The target is a bleomycin resistance protein from Pseudonocardiaceae.

Target sequence: MADELTIPLLPCPSIDEIASFYEMLGFEITYRQTRPNPHVAVRRDAINLHFFGMDDYDPAQSYSTCLVIVADTNELYEAFAAGMRSVHGKRLIAGIPRMTRPRLRNDRYTGFTVVDPGGNWIRIH

Starting nanobody, numbered sequentially along the chain: QVQLVESGGALVQPGGSLRLSCAASGFTIRLGIARWYRQAPGKEREWVAGMLVVLGSTSYEDSVKGRFTISRDDARNTVYLQMNSLKPEDTAVYYCNVILRKDYWGQGTQVTVSS

The two are predicted to dock like this:
């Protein structure tokens, strides 16, 4: 069976920083290298994200984004929020990194966004 | 109908060499991240080497750097682990793992380094 696969490959200033951030959210590091080109791959269930390191990269100037479609946005949100509380004592709500929260509307939760340390907008719906 | 099959495990003397194979069927191994793990008796499974297969990028655990080399053969849909300068500490069951949409694991192949 020929199944094409697209994997986001997003910039960050530090692969160590972004790896720690996604581990906090319950991702597994599936590949990491520092040379010749810094690269880290993370995975949680079917969510696969890759990052490349650029020392001079400014997360505040990023326009990088991707859309992640999940069956239950609130379930994923609660898992991410629990990770943030375990490491930071609270959910990160402002700056970079940060996370928005879904809202309950018509018995369904809306989407939410994770802004990771690379300034990448991971939009979950 | 998806499988990973390791082969090539054997008994070898210290200082010897061995090449392990990991052949994939039911999916294209080049699309994934290939990893080798090993597990010695009574110990936790530990990561040994990894390959971002499509790009050919490789990464190694410190104790095997310079001695082990991961490579691929796209035509045979296979990843290899070339193990040189083998030590008794390398004795373990070696497992192939491929991350794609799911985790695929082989059954393991026994490598024994003994006099």
């Amino acid at each position: 069976m020929a199944d094409e696969l697209t994997i986001p490959l997003l910039p960050c200033p530090s692969i160590d920083e972004i790896a720690s951030f996604y581990e906090m959210l319950g991702f597994e590091i599936t590949y990491r290298q520092t040379r010749p080109n810094p690269h880290v791959a993370v995975r949680r269930d079917a969510i696969n994200l890759h990052f490349f390191g650029m020392d001079d990269y400014d997360p505040a100037q990023s326009y990088s984004t991707c859309l992640v479609i999940v069956a239950d946005t609130n379930e994923l949100y609660e898992a991410f929020a629990a990770g943030m509380r375990s490491v930071h004592g609270k959910r990160l709500i402002a700056g970079i990194p940060r996370m928005t929260r879904p809202r309950l509307r018509n018995d369904r939760y809306t989407g939410f966004t994770v802004v990771d340390p690379g300034g990448n907008w991971i939009r979950i719906h | 109908q998806v499988q990973l099959v390791e082969s090539g495990g054997a008994l070898v003397q210290p200082g010897g060499s061995l090449r392990l194979s990991c052949a994939a069927s039911g999916f294209t191994i080049r699309l994934g991240i290939a990893r080798w793990y090993r597990q010695a008796p009574g110990k936790e499974r530990e990561w040994v080497a990894g390959m971002l297969v499509v790009l050919g990028s490789t990464s190694y655990e410190d104790s095997v750097k310079g001695r082990f080399t991961i490579s691929r053969d796209d035509a045979r849909n296979t990843v290899y682990l070339q193990m040189n300068s083998l030590k008794p500490e390398d004795t373990a069951v070696y497992y192939c793992n491929v991350i794609l949409r799911k985790d695929y694991w082989g059954q393991g192949t026994q490598v024994t380094v003994s006099s």

All structures and outcomes here are computed predictions, and none comes from an experiment.

## Step 1: S57W

Per the model, S57W in CDR2 probably boosts affinity for the target. The serine contributes only a backbone hydrogen bond to target Y31. Tryptophan keeps that bond and lays its ring against target Y31, Q33, N37 and H39, while binder L52 gains contact with target H50. A broad aromatic side chain appears to cover surface that serine leaves bare. This variant becomes the parent.

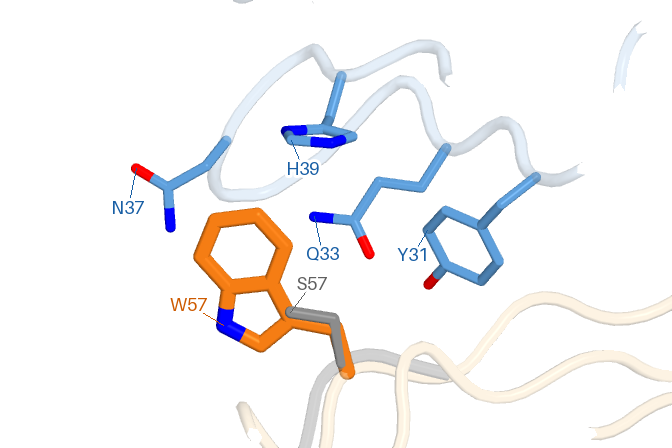
S57W beside target Y31, Q33, N37 and H39, with the old side chain in gray, the new one in orange and target residues in blue. Each close-up shows one of several predicted models, with close polar atoms joined by dashes; only those that persist from model to model count as bonds in the text.

## Step 2: L100I, R101A and D103Y

With L100I, R101A and D103Y in CDR3, predicted affinity is seemingly far lower than the parent's. The model cannot place the variant reliably. In the parent, L100 only grazes target L5 and R43, R101 hydrogen-bonds to the backbone of target E4, and D103 forms a salt bridge with target R43 while lying near the like-charged target E28. Losing these polar anchors could explain the drop, but the mutations cannot be judged separately. The parent stays.

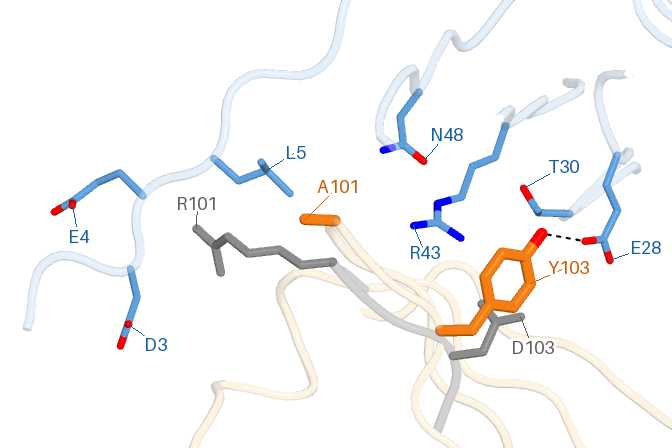
R101A and D103Y, shown with target D3, E4, L5, E28 and R43.

## Step 3: L52V

The computed verdict on L52V in CDR2 is sharply reduced binding. The leucine nestles against target Y31, H39 and H50, and with valine no dependable binding arrangement emerges. Valine is shorter and branches closer to the backbone, so it probably cannot span these rings. L52 is kept.

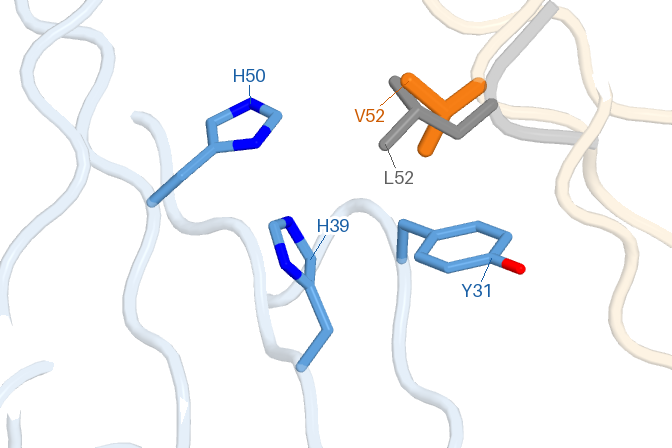
L52V with target Y31, H39 and H50.

## Step 4: S59W

Think of S59W in CDR2 as a major downgrade to predicted binding. The serine sits against target Y31 and hydrogen-bonds to the backbone of target R32. Tryptophan removes the hydroxyl and adds considerable bulk, and the modelled complex becomes uncertain. The residue that suits position 57 may simply have no room here. The mutation is dropped.

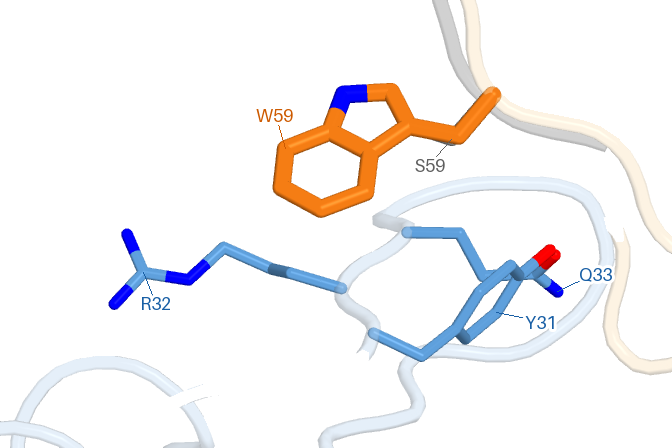
S59W with target Y31, R32 and Q33.

## Step 5: L31M

With L31M in CDR1, the binder is predicted to hold the target more firmly. The leucine rests against target D3, whereas methionine only brushes target D3 and L5. Meanwhile, binder R101 gains a hydrogen bond to the backbone of target D3. The methionine's own contacts do not explain the gain, though its flexibility may let the target's N-terminal segment settle closer to CDR3. L31M is carried forward.

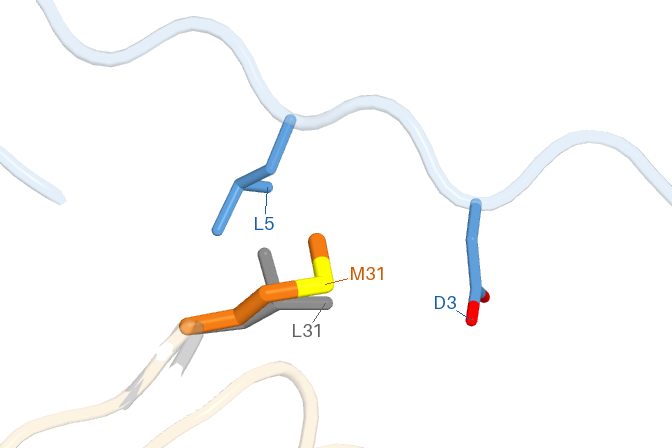
L31M with target D3 and L5.

## Step 6: S59V

The sequence containing S59V is expected to bind the target more loosely. Valine keeps contact with target Y31 and reaches target Q33, and binder M31 moves against target L5. However, the hydrogen bond to the backbone of target R32 disappears. Since valine is far smaller than tryptophan, this suggests that the hydroxyl at position 59 matters as well as size. Serine stays.

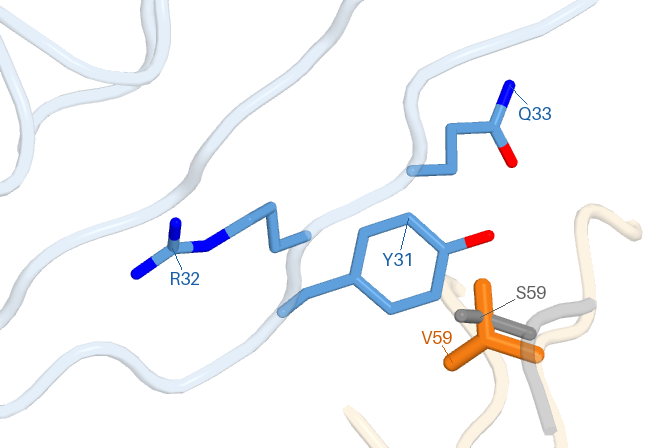
S59V with target Y31, R32 and Q33.

## Step 7: T58D, I99R and R101N

Per the model, T58D in CDR2 together with I99R and R101N in CDR3 probably lowers affinity severely. No trustworthy complex is obtained. In the parent, T58 makes a backbone hydrogen bond to target Y31, I99 lies against target T30 and R43, and R101 bonds to the backbone of target D3 and E4. An arginine at 99 could crowd and repel target R43, and asparagine at 101 has much less reach, but the blame cannot be assigned. All are discarded.

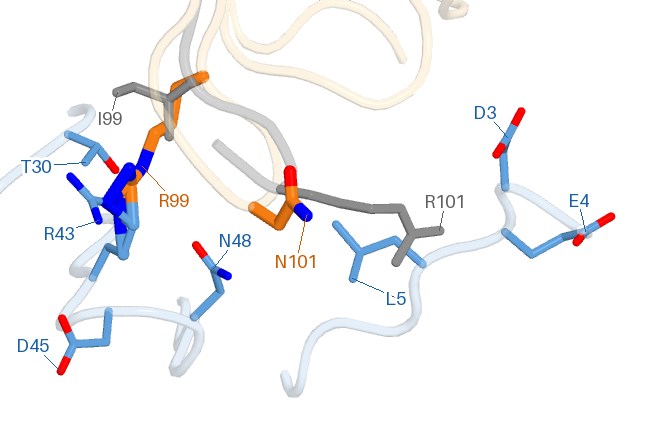
I99R and R101N with target D3, E4, L5, T30 and R43.

## Step 8: I99V and L100Y

The variant with I99V and L100Y in CDR3 seemingly has higher predicted affinity than the parent. Valine preserves the isoleucine's contacts with target T30 and R43. Where L100 only skims target L5, tyrosine presses against it and hydrogen-bonds to target D3. Binder M31 also closes on target L5, while binder R101 loses its bond to the backbone of target D3. A ring tipped with a hydroxyl plausibly suits this mixed greasy and acidic patch, although neither mutation is tested alone. Both enter the parent.

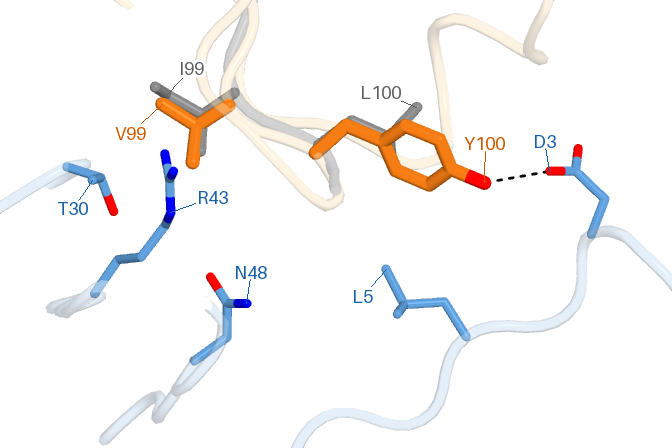
I99V and L100Y with target D3, L5, T30 and R43.

## Step 9: R35Y

The model's verdict on R35Y, at the end of CDR1, is greatly reduced binding. The arginine forms a salt bridge with target E28, which neutral tyrosine cannot replace, and the variant finds no convincing position on the target. The positive charge may also offset the closeness of binder D103 to that same glutamate. R35 is retained.

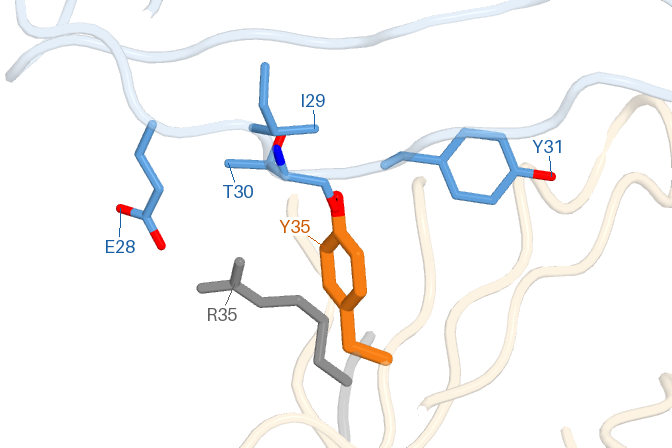
R35Y with target E28, I29, T30 and Y31.

## Step 10: V99L and K102T

Think of V99L with K102T, both in CDR3, as a steep downgrade to modelled binding. Leucine meets target T30 and R43 just as valine does, and threonine, like the lysine before it, makes only glancing contact with target R43. Binder M31 loses its close fit with target L5. These small differences do not account for so large a drop. The parent is unchanged.

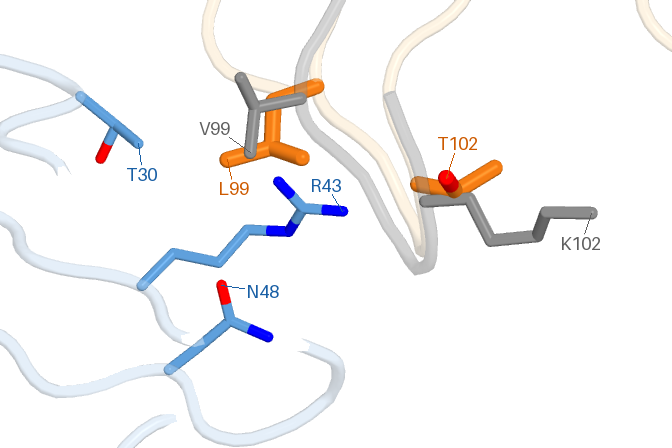
V99L and K102T with target T30, R43 and N48.

## Step 11: W57S and R101S

With W57S in CDR2 and R101S in CDR3, the binder is expected to hold the target much less firmly. Serine at 57 keeps the backbone bond to target Y31 but gives up the ring's contacts with target Y31, Q33, N37 and H39. Position 101 trades its bond to the backbone of target E4 for a backbone hydrogen bond with target R43, and binder Y100 lets go of target D3 and L5. Undoing step 1 probably costs something, and the loosened CDR3 may add to it. Neither mutation is kept.

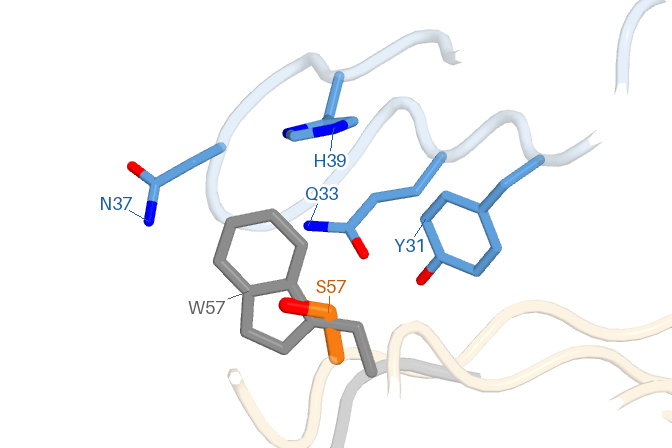
W57S with target Y31, Q33, N37 and H39.

## Step 12: R101K

The sequence containing R101K in CDR3 is predicted to bind about as tightly as the parent. Lysine loses the hydrogen bond to the backbone of target E4 and only lightly touches target R43 and D45. That bond therefore looks dispensable. A long, positive side chain may be enough near these acidic target residues, though the shorter replacements have only appeared alongside other mutations. The parent keeps arginine.

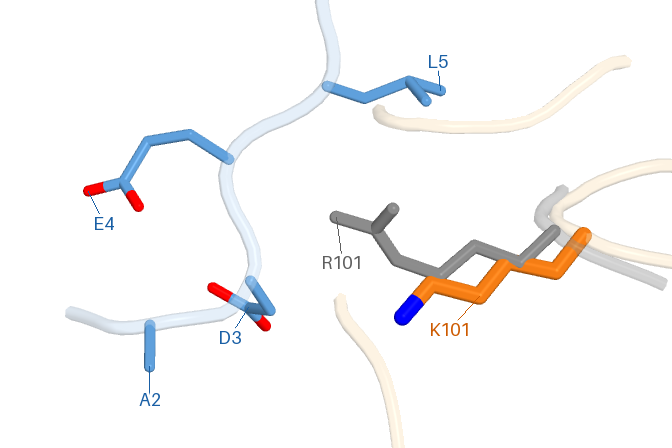
R101K with target A2, D3, E4 and L5.

## Step 13: L55W

Per the model, L55W in CDR2 probably raises affinity. The leucine has no consistent contact with the target, while tryptophan just reaches target L9 and H39. The larger ring may extend the covered surface next to binder L52 and W57, but such faint contacts only partly explain the improvement. W55 joins the parent.

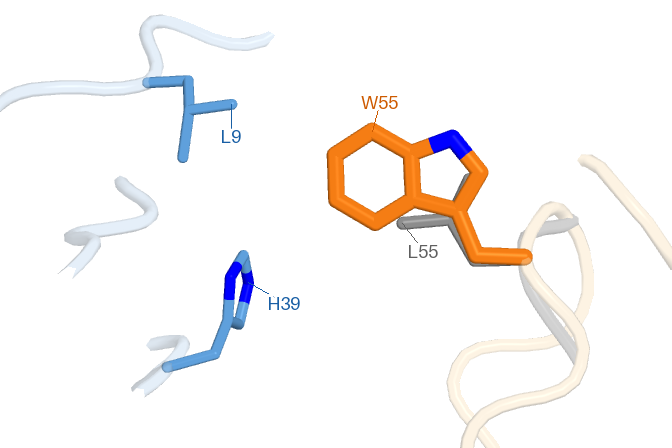
L55W with target L9 and H39.

## Step 14: S59M

The S59M variant's computed affinity is seemingly lower than the parent's. Methionine lies against target Y31 and R32, and binder W55 settles onto target H39, yet the hydrogen bond to the backbone of target R32 is lost. Tryptophan, valine and methionine differ widely in shape, and all lack serine's hydroxyl. Added nonpolar contact apparently cannot make up for it, so S59 remains.

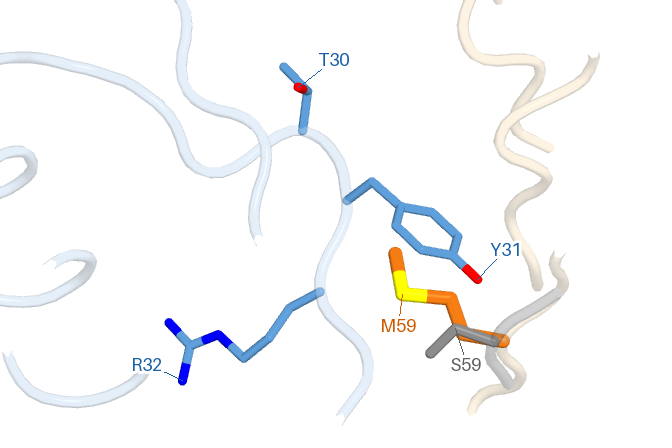
S59M with target T30, Y31 and R32.

## Step 15: V99L and D103S

The predicted verdict on V99L with D103S in CDR3 is reduced binding. Leucine again keeps the contacts with target T30 and R43, and binder M31 again slips from target L5. Serine at 103 makes no lasting contact, removing both the salt bridge to target R43 and the unfavorable charge near target E28. The lost bridge may matter, and so may leucine's shape, since step 10 shares V99L and also declines. Both mutations are set aside.

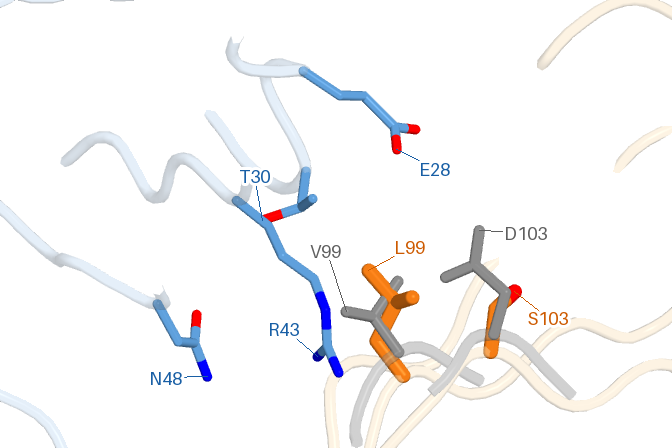
V99L and D103S with target E28, T30, R43 and N48.

## Step 16: D103E

Think of D103E in CDR3 as a roughly neutral mutation for predicted binding. Glutamate keeps the salt bridge with target R43 and stays close to target E28. Binder R35 gains contact with target T30, and binder R101 with target L5, without a clear benefit. Either acid seems able to serve here. The parent retains D103.

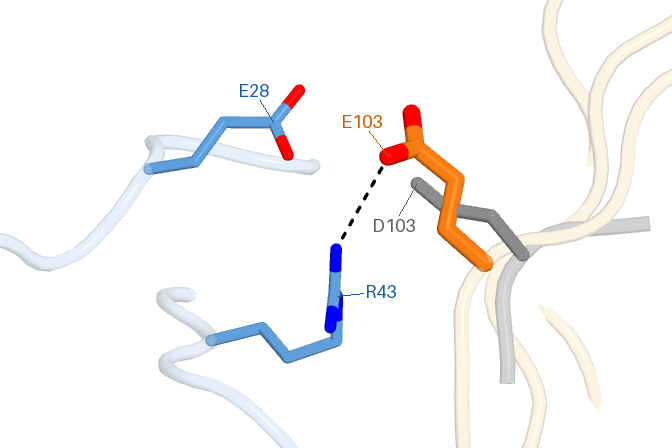
D103E with target E28 and R43.

## Step 17: A34V, K102L and D103E

With A34V in CDR1 plus K102L and D103E in CDR3, the modelled binder holds the target more firmly. Position 34 has no stable target contact before or after, and E103 keeps the aspartate's charge pairings. Whereas K102 only grazes target R43, leucine sits against target D45 and A46.

Elsewhere, binder R35 gains a hydrogen bond to the backbone of target T30, binder R101 adds contact with target L5 and a backbone hydrogen bond with target N48, and binder M31 loses contact with target E4. Because D103E alone is about neutral, leucine covering a further patch of the target is a plausible cause, but an indirect effect of A34V cannot be excluded. All three mutations are carried forward.

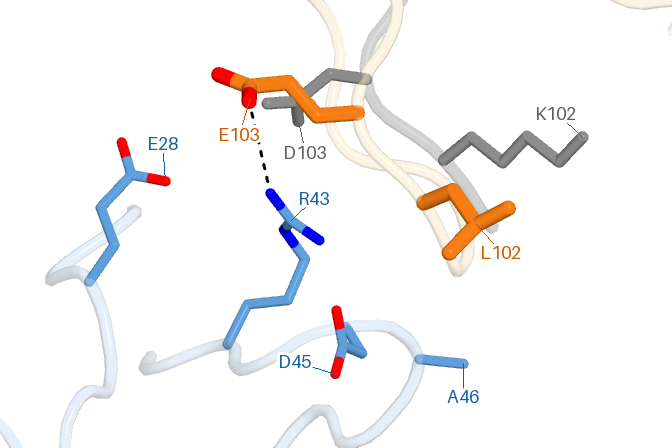
D103E and K102L with target E28, R43, D45 and A46.

## The resulting design

The best design is the step 17 variant, which differs from the start by L31M, A34V, L55W, S57W, I99V, L100Y, K102L and D103E. It is predicted to bind far better than the starting nanobody, and its interface is modelled with confidence.

Final sequence: QVQLVESGGALVQPGGSLRLSCAASGFTIRMGIVRWYRQAPGKEREWVAGMLVVWGWTSYEDSVKGRFTISRDDARNTVYLQMNSLKPEDTAVYYCNVVYRLEYWGQGTQVTVSS

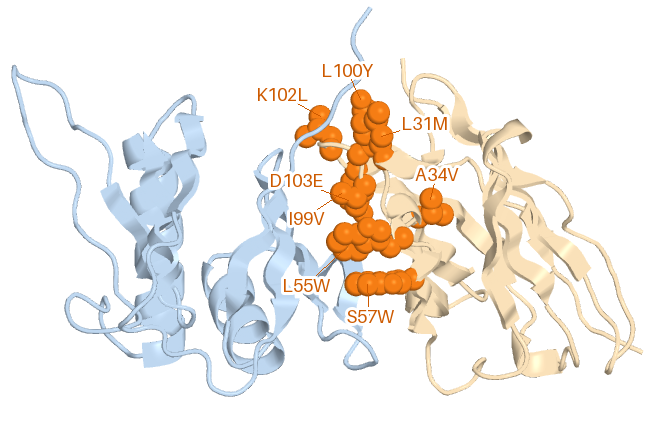
The whole final complex, with the target in pale blue, the binder in pale orange and side chains that differ from the start as orange spheres.

## What this target wants

The predictions favor a binder built around the target's strand from E28 to Q33. Binder I33 lies against target T30 and Y31, binder T58 makes a backbone hydrogen bond to target Y31, and binder R35 supplies the positive partner for target E28. The ring-rich target patch of Y31, H39 and H50 favors leucine's reach at binder position 52, with large aromatics beside it at 55 and 57. Position 59 favors a small hydroxyl that can bond to the backbone of target R32.

In CDR3, the favored pattern is valine or isoleucine at 99 against target T30 and R43, arginine or lysine at 101, and either acid at 103 to pair with target R43. Binder M31 and Y100 cover the target's N-terminal segment around L5, and binder L102 covers target D45 and A46. The support for V99, Y100 and L102 comes only from combined mutations.

The predictions argue against shortening binder L52, replacing R35 with a neutral aromatic, or putting hydrophobic side chains at 59. More tentatively, they disfavor leucine or arginine at 99, short residues at 101 and loss of the acid at 103.